# Designing a minibinder against mouse CD69

The target is the C-type lectin domain of mouse early activation antigen CD69: YKRTCYFFSTTTKSWALAQRSCSEDAATLAVIDSEKDMTFLKRYSGELEHWIGLKNEANQTWKWANGKEFNSWFNLTGSGRCVSVNHKNVTAVDCEANFHWVCS

The starting binder has 70 residues: MYKVLKKSAVLLDSGEIVTVLLIELGGEYYYRVASPERSKIMLVEADEGDLDEKIFKKEAKKYAKMEVSN

The two are predicted to dock like this:
């Protein structure tokens, strides 16, 4: 069995600083590849915005923090380049916003 | 909202106390590992709601390897 391990921050940072914080623990901002995991992340996140490991680089493609291209298996709203989640939404927002984050 | 099924406090060699909960959220089970001295909370999937307590100690030690501060 694979067991997914997630780390939820108690503080807030920009997307880039959050990613750096994940890398200090040999992790990345969360890469989500199933509806089950997305549902869990949204439920646990509640009303607080949490960065995940999805970013649009230089108006090219959306890429996960592990380098894989996002295949659009869920819908994004918003006009920013970095992706956050809460219990209701998955949103593209300004990467300089200060949000909680999830590592995996 | 998650439901707490079991709770354990694990004392690390450093003297830090780590709280490990077995929780249910959305019909799934997780270990929730936290310390007031740290800025991250660890969630890891659990197979069942009735697991061996030595897993609590294992998860607390895994958590302890993280950075203490942001």
């Amino acid at each position: 069995y694979k067991r997914t391990c997630y780390f939820f921050s108690t503080t807030t940072k920009s997307w880039a600083l959050a990613q750096r914080s994940c890398s200090e623990d040999a992790a990345t901002l969360a890469v989500i590849d199933s509806e089950k995991d997305m549902t869990f992340l949204k439920r646990y996140s509640g009303e607080l915005e949490h960065w995940i490991g999805l970013k649009n680089e230089a108006n090219q493609t959306w890429k996960w923090a592990n380098g894989k291209e996002f295949n659009s298996w869920f819908n994004l709203t918003g006009s920013g380049r970095c992706v956050s989640v809460n219990h209701k939404n998955v949103t593209a927002v300004d990467c300089e916003a200060n949000f909680h984050w999830v590592c995996s | 909202m998650y439901k707490v099924l079991k709770k354990s406090a694990v004392l690390l060699d450093s003297g830090e106390i780590v709280t490990v909960l077995l929780i249910e959220l959305g019909g799934e089970y997780y270990y929730r590992v936290a310390s007031p001295e740290r800025s991250k909370i660890m969630l890891v999937e659990a197979d069942e709601g009735d697991l061996d307590e030595k897993i609590f100690k294992k998860e607390a030690k895994k958590y302890a390897k993280m950075e203490v501060s942001n």

The site centers on a CD69 strand running from Arg3 to Ser9, beside a helix carrying Lys36, Phe40, Arg43 and Tyr44. The binder's fourth strand pairs with that strand through backbone hydrogen bonds, while nearby side chains meet the helix. All structures and outcomes here are computed predictions about the interface, not measurements.

Round 1. Glu45Thr replaces a glutamate that pairs with CD69's Thr4 and bridges to its Lys36, but sits near its like-charged Asp37. Once it is made, the binder is predicted to grip about as tightly as the starting design, which stays. Threonine keeps the pairing and binder Glu28 takes over the Lys36 salt bridge, though binder Asp47 loses its bridge to Arg3. Gains and losses may cancel.

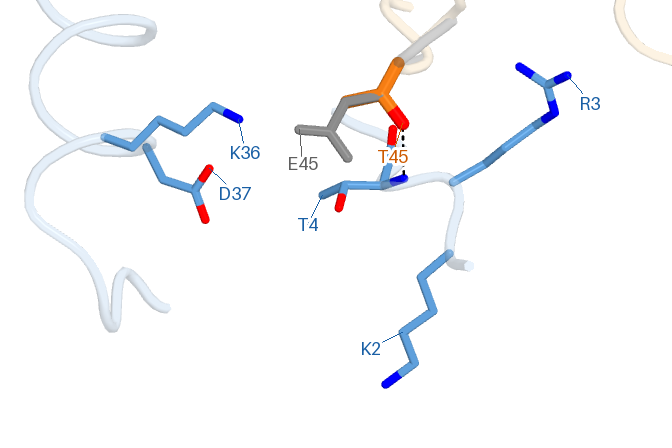
Glu45Thr near CD69's Thr4, Lys36 and Asp37, with the old side chain gray, the new one orange and target residues blue. In every panel, a dashed line is a polar contact in that particular model; the description keeps to bonds found in a majority of the models.

Round 2. Glu28Lys, Glu45Pro and Asp47Glu alter residues touching CD69's Lys36, Thr4 and Arg3, respectively. This variant is expected to fall far short of the starting design in binding. The Thr4 pairing and the salt bridges disappear. Proline has no backbone NH to donate, and Lys28 brings a like charge toward Lys36, so either could be costly.

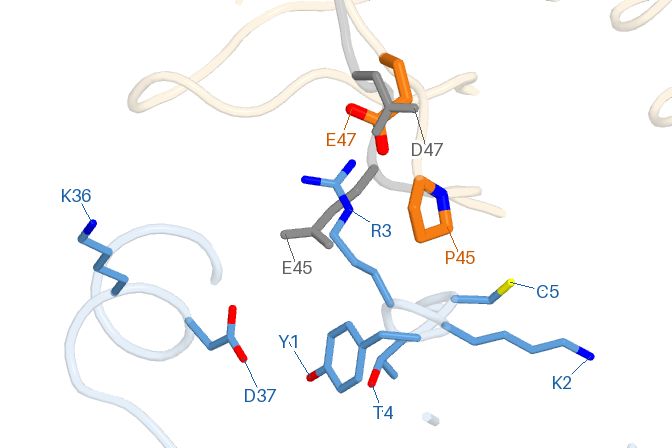
Glu45Pro and Asp47Glu beside CD69's Arg3, Thr4 and Lys36.

Round 3. Tyr30His and Met42Leu change residues resting on CD69's Phe40 and on its Cys5 and Phe7, respectively. Versus the starting design, this is probably a much weaker binder. His30 still meets Phe40, but Leu42 no longer reaches Cys5. A smaller ring and a shorter, branched chain may cover these nonpolar surfaces less well.

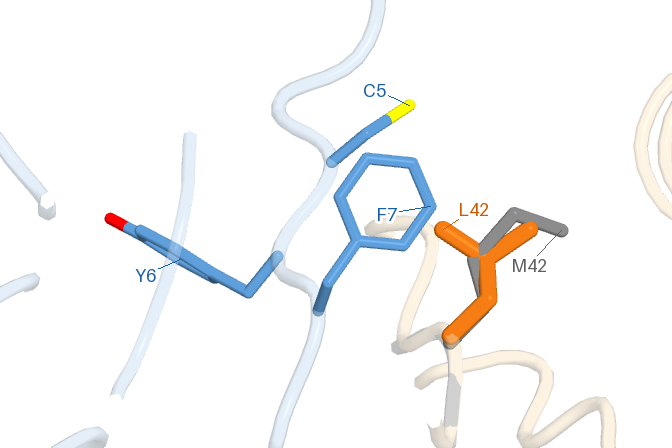
Met42Leu against CD69's Cys5, Tyr6 and Phe7.

Round 4. Arg38Lys, Ile41Tyr and Glu67Asp come together. Arg38 grazes CD69's Thr10, Ile41 leans on Thr10 and pairs with Phe8, and Glu67's backbone bonds to Asp25. With these substitutions, the modelled grip is far looser. Tyr41 stays paired but shifts its packing to Phe8, while positions 38 and 67 lose steady contact. The bulky ring may fit poorly, though it is not tested alone.

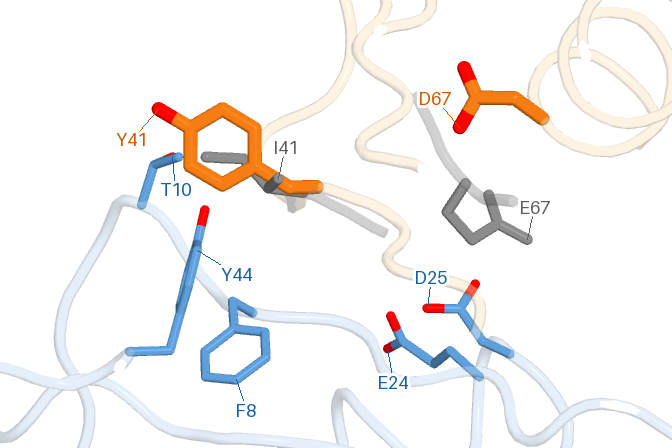
Ile41Tyr and Glu67Asp with CD69's Phe8, Thr10 and Asp25.

Round 5. Ala46Glu enlarges a loop residue that brushes CD69's Arg3, while Glu67Asp again shortens the residue bonded to its Asp25. Given this pair, binding is expected to fall well below the starting design's. The prediction settles on no reliable arrangement of the complex, so contacts offer no explanation.

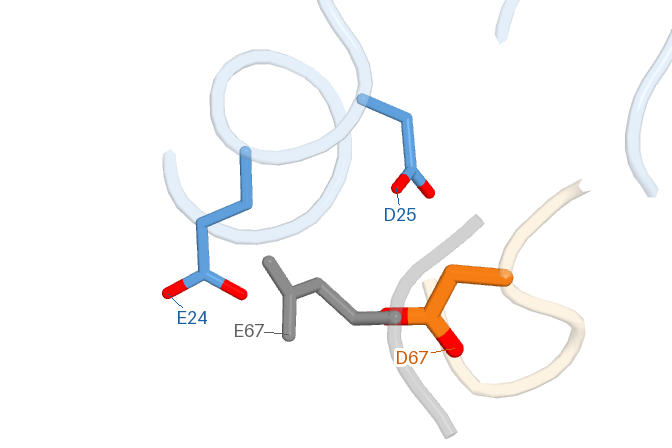
Glu67Asp near CD69's Glu24 and Asp25, with the variant laid onto the earlier design's pose.

Round 6. Ala46Lys puts the opposite charge near CD69's Arg3, and Asn70Asp changes a tail residue with no lasting contact. Against the starting design, this is probably a far weaker binder. Its placement is again uncertain. Position 46 may dislike long charged side chains of either sign, although both rounds carry a second substitution.

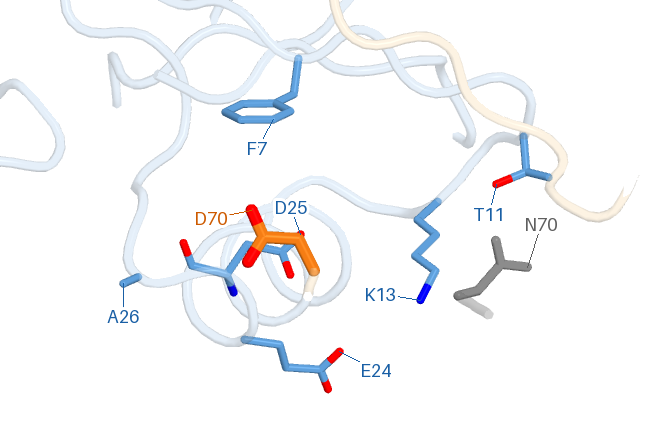
Asn70Asp near CD69's Lys13, Glu24 and Asp25, with the variant overlaid on the earlier design's pose.

Round 7. Leu43Val trims a residue that pairs with CD69's Tyr6 and nestles against Phe8, Phe40 and Tyr44, while Asp47Asn neutralizes Arg3's partner. Once both are made, the binder is predicted to grip more tightly, and it becomes the best design so far. Val43 keeps all of leucine's contacts, and binder Glu59 now bridges to Arg3. Valine's preference for strands may help, but the credit cannot be divided.

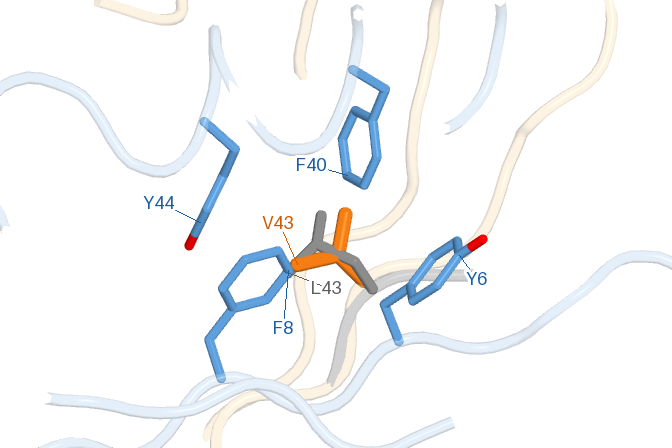
Leu43Val among CD69's Tyr6, Phe8, Phe40 and Tyr44.

Round 8. Ser39Asp changes a loop residue whose backbone bonds to CD69's Thr10. The variant is expected to surpass the best design so far in binding, and is carried forward. Asp39 makes the same bonds, so local contacts do not explain the gain. Farther along, binder Glu45 regains a Thr4 pairing lost in round 7, hinting at a better seated strand even as salt bridges to Lys36 and Arg3 lapse.

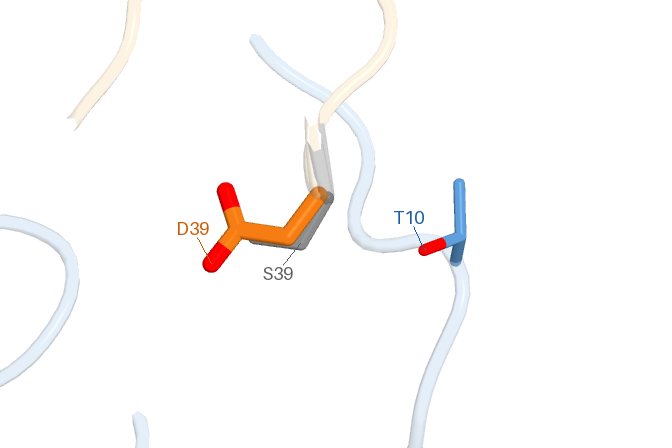
Ser39Asp next to CD69's Thr10.

Round 9. Leu25Glu, Lys40Ser and Ser69Asn are combined. Leu25 lies on CD69's Phe40, Arg43 and Tyr44, Lys40 reaches its Ser21, Asp25 and Trp101, and Ser69 bonds to Asp25. Versus the best design so far, this is probably a much weaker binder. Those contacts largely fade, and binder Tyr2, Arg32 and Val43 lose hold of Tyr44. Putting a charge on the aromatic patch is one plausible cause.

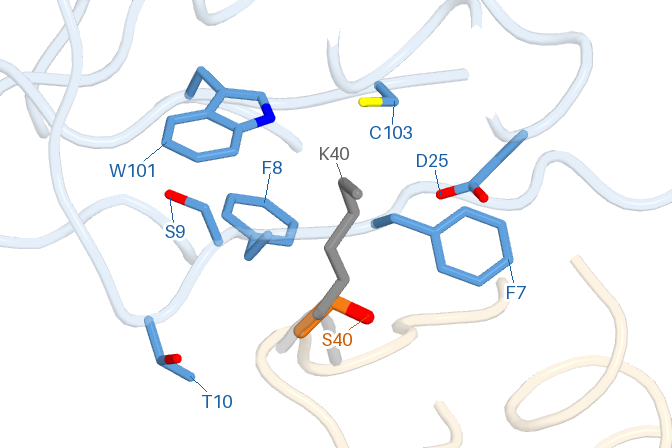
Lys40Ser with CD69's Phe7, Asp25 and Trp101.

Round 10. Leu25Phe alone tests the residue covering CD69's Phe40, Arg43 and Tyr44. The predicted grip is about as tight as before, so the substitution is not kept. Phenylalanine touches the same residues, while binder Tyr2 slips off Tyr44. Either hydrophobic side chain seems to serve here.

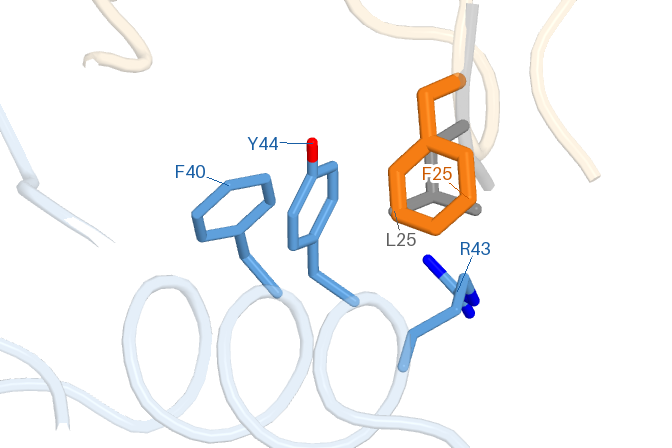
Leu25Phe facing CD69's Phe40, Arg43 and Tyr44.

Round 11. Glu45Asp shortens the partner of CD69's Thr4, Asn47Asp restores a charge near its Arg3, and Glu67Phe replaces a residue now without steady contact. This variant is expected to roughly equal the best design so far in binding, and is set aside. Asp45 keeps glutamate's contacts, Phe67 only skims Phe7, and both Asp47 and binder Glu59 bridge to Arg3. Binder Lys40 leaves Ser21 and Trp101, perhaps offsetting any benefit.

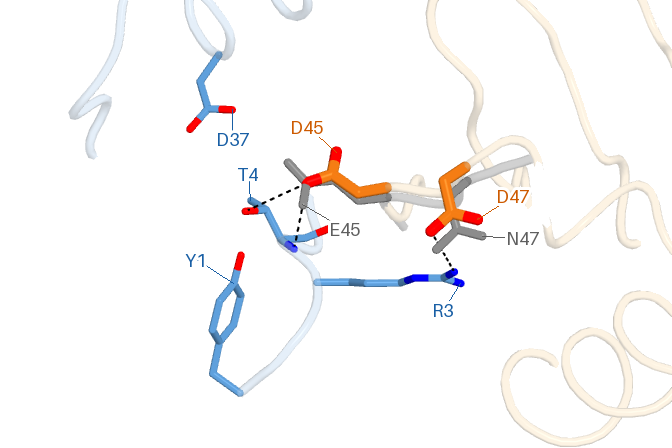
Glu45Asp and Asn47Asp around CD69's Arg3, Thr4 and Asp37.

Round 12. Tyr31Arg replaces a residue just touching CD69's Arg3, and Ile41Gln replaces one packed against its Thr10. Relative to the best design so far, this is probably a far weaker binder. Gln41 keeps the Phe8 pairing but leaves Thr10, and Arg31 finds no stable partner. Arginine may be repelled by Arg3 or unsettle the binder's fold.

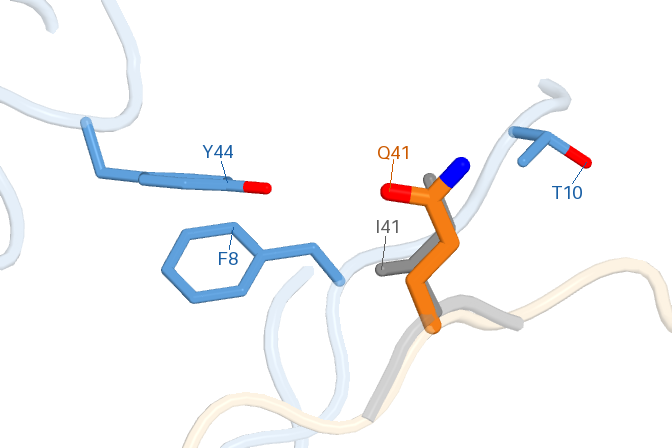
Ile41Gln near CD69's Phe8, Thr10 and Tyr44.

Round 13. Ile41Val, Glu45Leu and Tyr63Met alter residues that meet CD69's Thr10, bond to its Thr4 and brush its Arg3, respectively. Once they are made, the binder is predicted to grip more loosely than the best design so far. Val41 misses Thr10, Met63 has no steady contact, and Leu45 gives up the bonds to Arg3 and Thr4. That end of the strand pairing may be fraying.

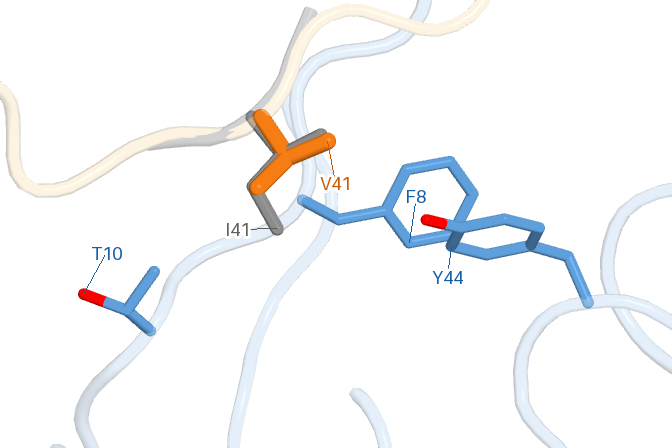
Ile41Val beside CD69's Phe8, Thr10 and Tyr44.

Round 14. Met1Leu changes a residue at the fringe of CD69's Arg43, and Tyr30Gln removes the ring lying on its Phe40. Binding is expected to fall far short of the best design so far. No dependable docked structure emerges. Together with round 3, this suggests that position 30 favors tyrosine's large ring, though neither round isolates it.

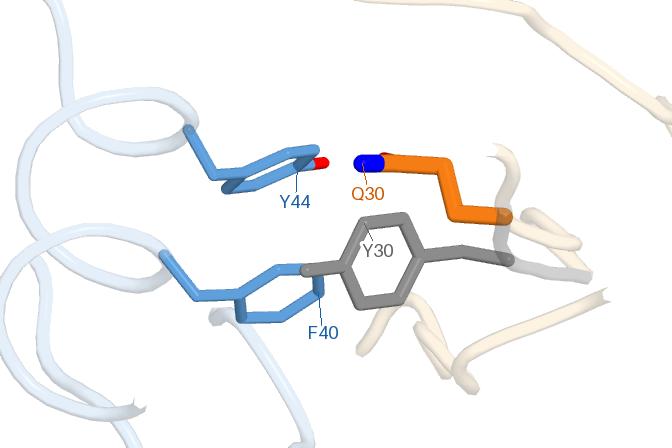
Tyr30Gln by CD69's Phe40 and Tyr44.

Round 15. Tyr2Trp enlarges a ring resting on CD69's Tyr44, while Ile41Gln and Glu45Thr revisit the residues paired with its Phe8 and Thr4. Versus the best design so far, this is probably the stronger binder, and all three are kept. Trp2 stays on Tyr44, and Gln41 now both touches Thr10 and hydrogen bonds to Tyr44. Thr45 stays paired without placing a charge near Asp37, and binder Glu28 bridges to Lys36. Fuller engagement of Tyr44 may help, and round 12 evidently does not rule out glutamine.

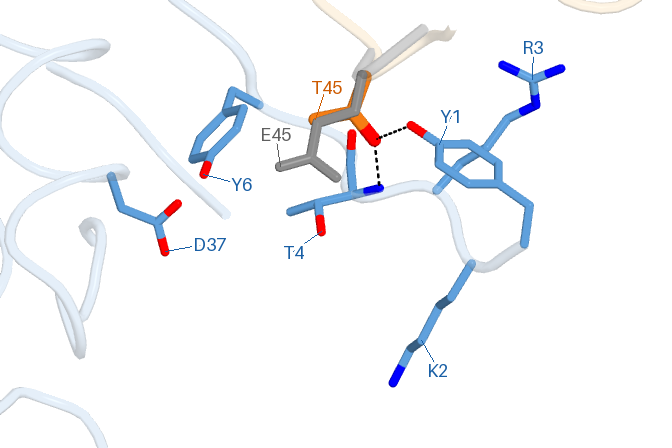
Glu45Thr alongside CD69's Arg3, Thr4 and Asp37.

Round 16. Lys40Thr, Gln41Lys and Val44Met all fall in the pairing strand. Lys40 now only skims the target, Gln41 bonds to CD69's Tyr44, and Val44 rests on its Arg3. With these in place, the modelled grip is much looser than that of the best design so far. Thr40 picks up Phe8 and Ser9, and Met44 adds Cys5. However, Lys41 lacks the Tyr44 bond and the binder's tail releases Phe7 and Asp25, losses that may outweigh the new packing.

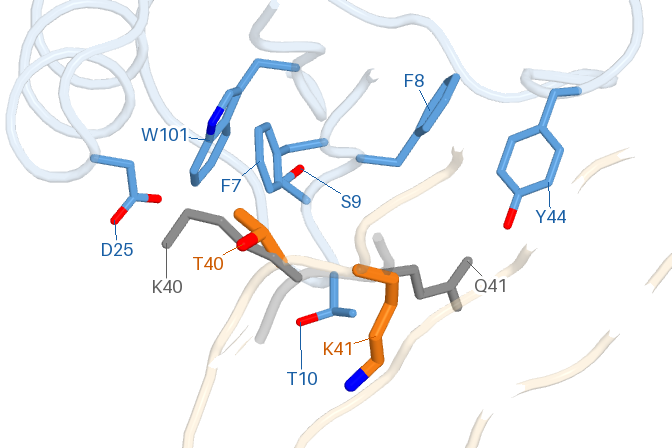
Lys40Thr and Gln41Lys near CD69's Phe8, Ser9, Thr10 and Tyr44.

Round 17. Trp2Met removes the ring on CD69's Tyr44, and Val43Arg replaces the residue tucked among its Phe8, Phe40 and Tyr44. This variant is expected to bind far less well than the best design so far. The complex cannot be placed with confidence. Forcing a long charged side chain into that aromatic pocket is a likely cause, though losing tryptophan may contribute.

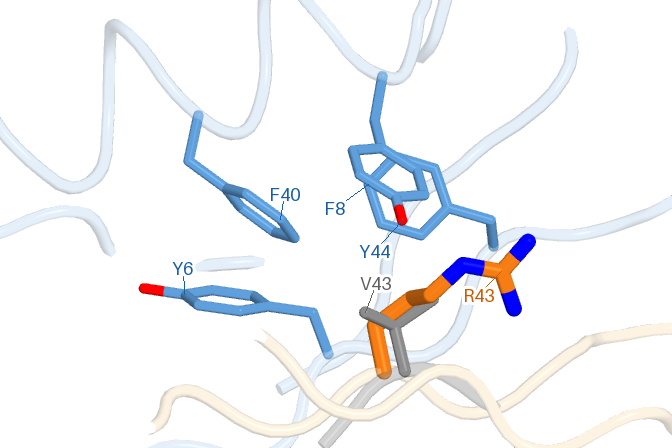
Val43Arg amid CD69's Tyr6, Phe8, Phe40 and Tyr44.

The overall best comes from round 15 and carries Tyr2Trp, Ser39Asp, Ile41Gln, Leu43Val, Glu45Thr and Asp47Asn. It is predicted to bind far better than the starting design, with a confidently modelled interface: MWKVLKKSAVLLDSGEIVTVLLIELGGEYYYRVASPERDKQMVVTANEGDLDEKIFKKEAKKYAKMEVSN

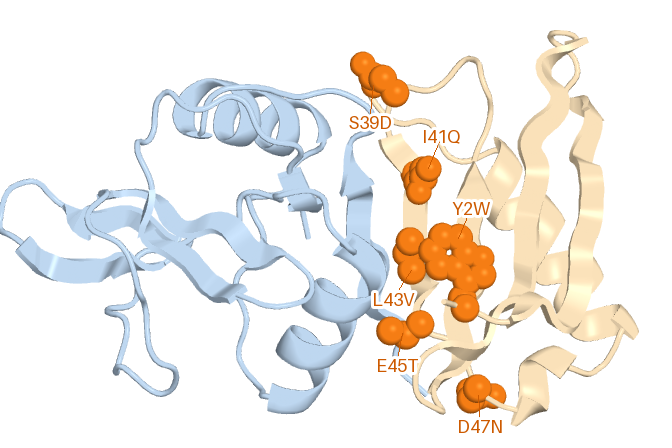
The final complex, with CD69 pale blue, the binder pale orange and side chains that differ from the start as orange spheres.

So what does CD69 want? The predictions favor an unbroken strand pairing, with binder positions 39, 41, 43 and 45 bonded to the target's Thr10, Phe8, Tyr6 and Thr4. Aspartate suits 39, glutamine at 41 can reach the target's Tyr44, and 45 accepts threonine or an acid.

They also favor nonpolar cover for the target's aromatic residues: a compact valine at binder position 43, leucine or phenylalanine at 25, tyrosine at 30, a large ring at 2 and methionine at 42. Around the rim, binder Glu28 complements the target's Lys36, and binder Asp50 and Glu59 complement its Arg3, although extra salt bridges do not guarantee a predicted gain.

The substitutions to avoid, all judged in combination with others, are proline or leucine at binder position 45, charges at 25 or 43, long charged side chains at 46, and smaller polar replacements for Tyr30.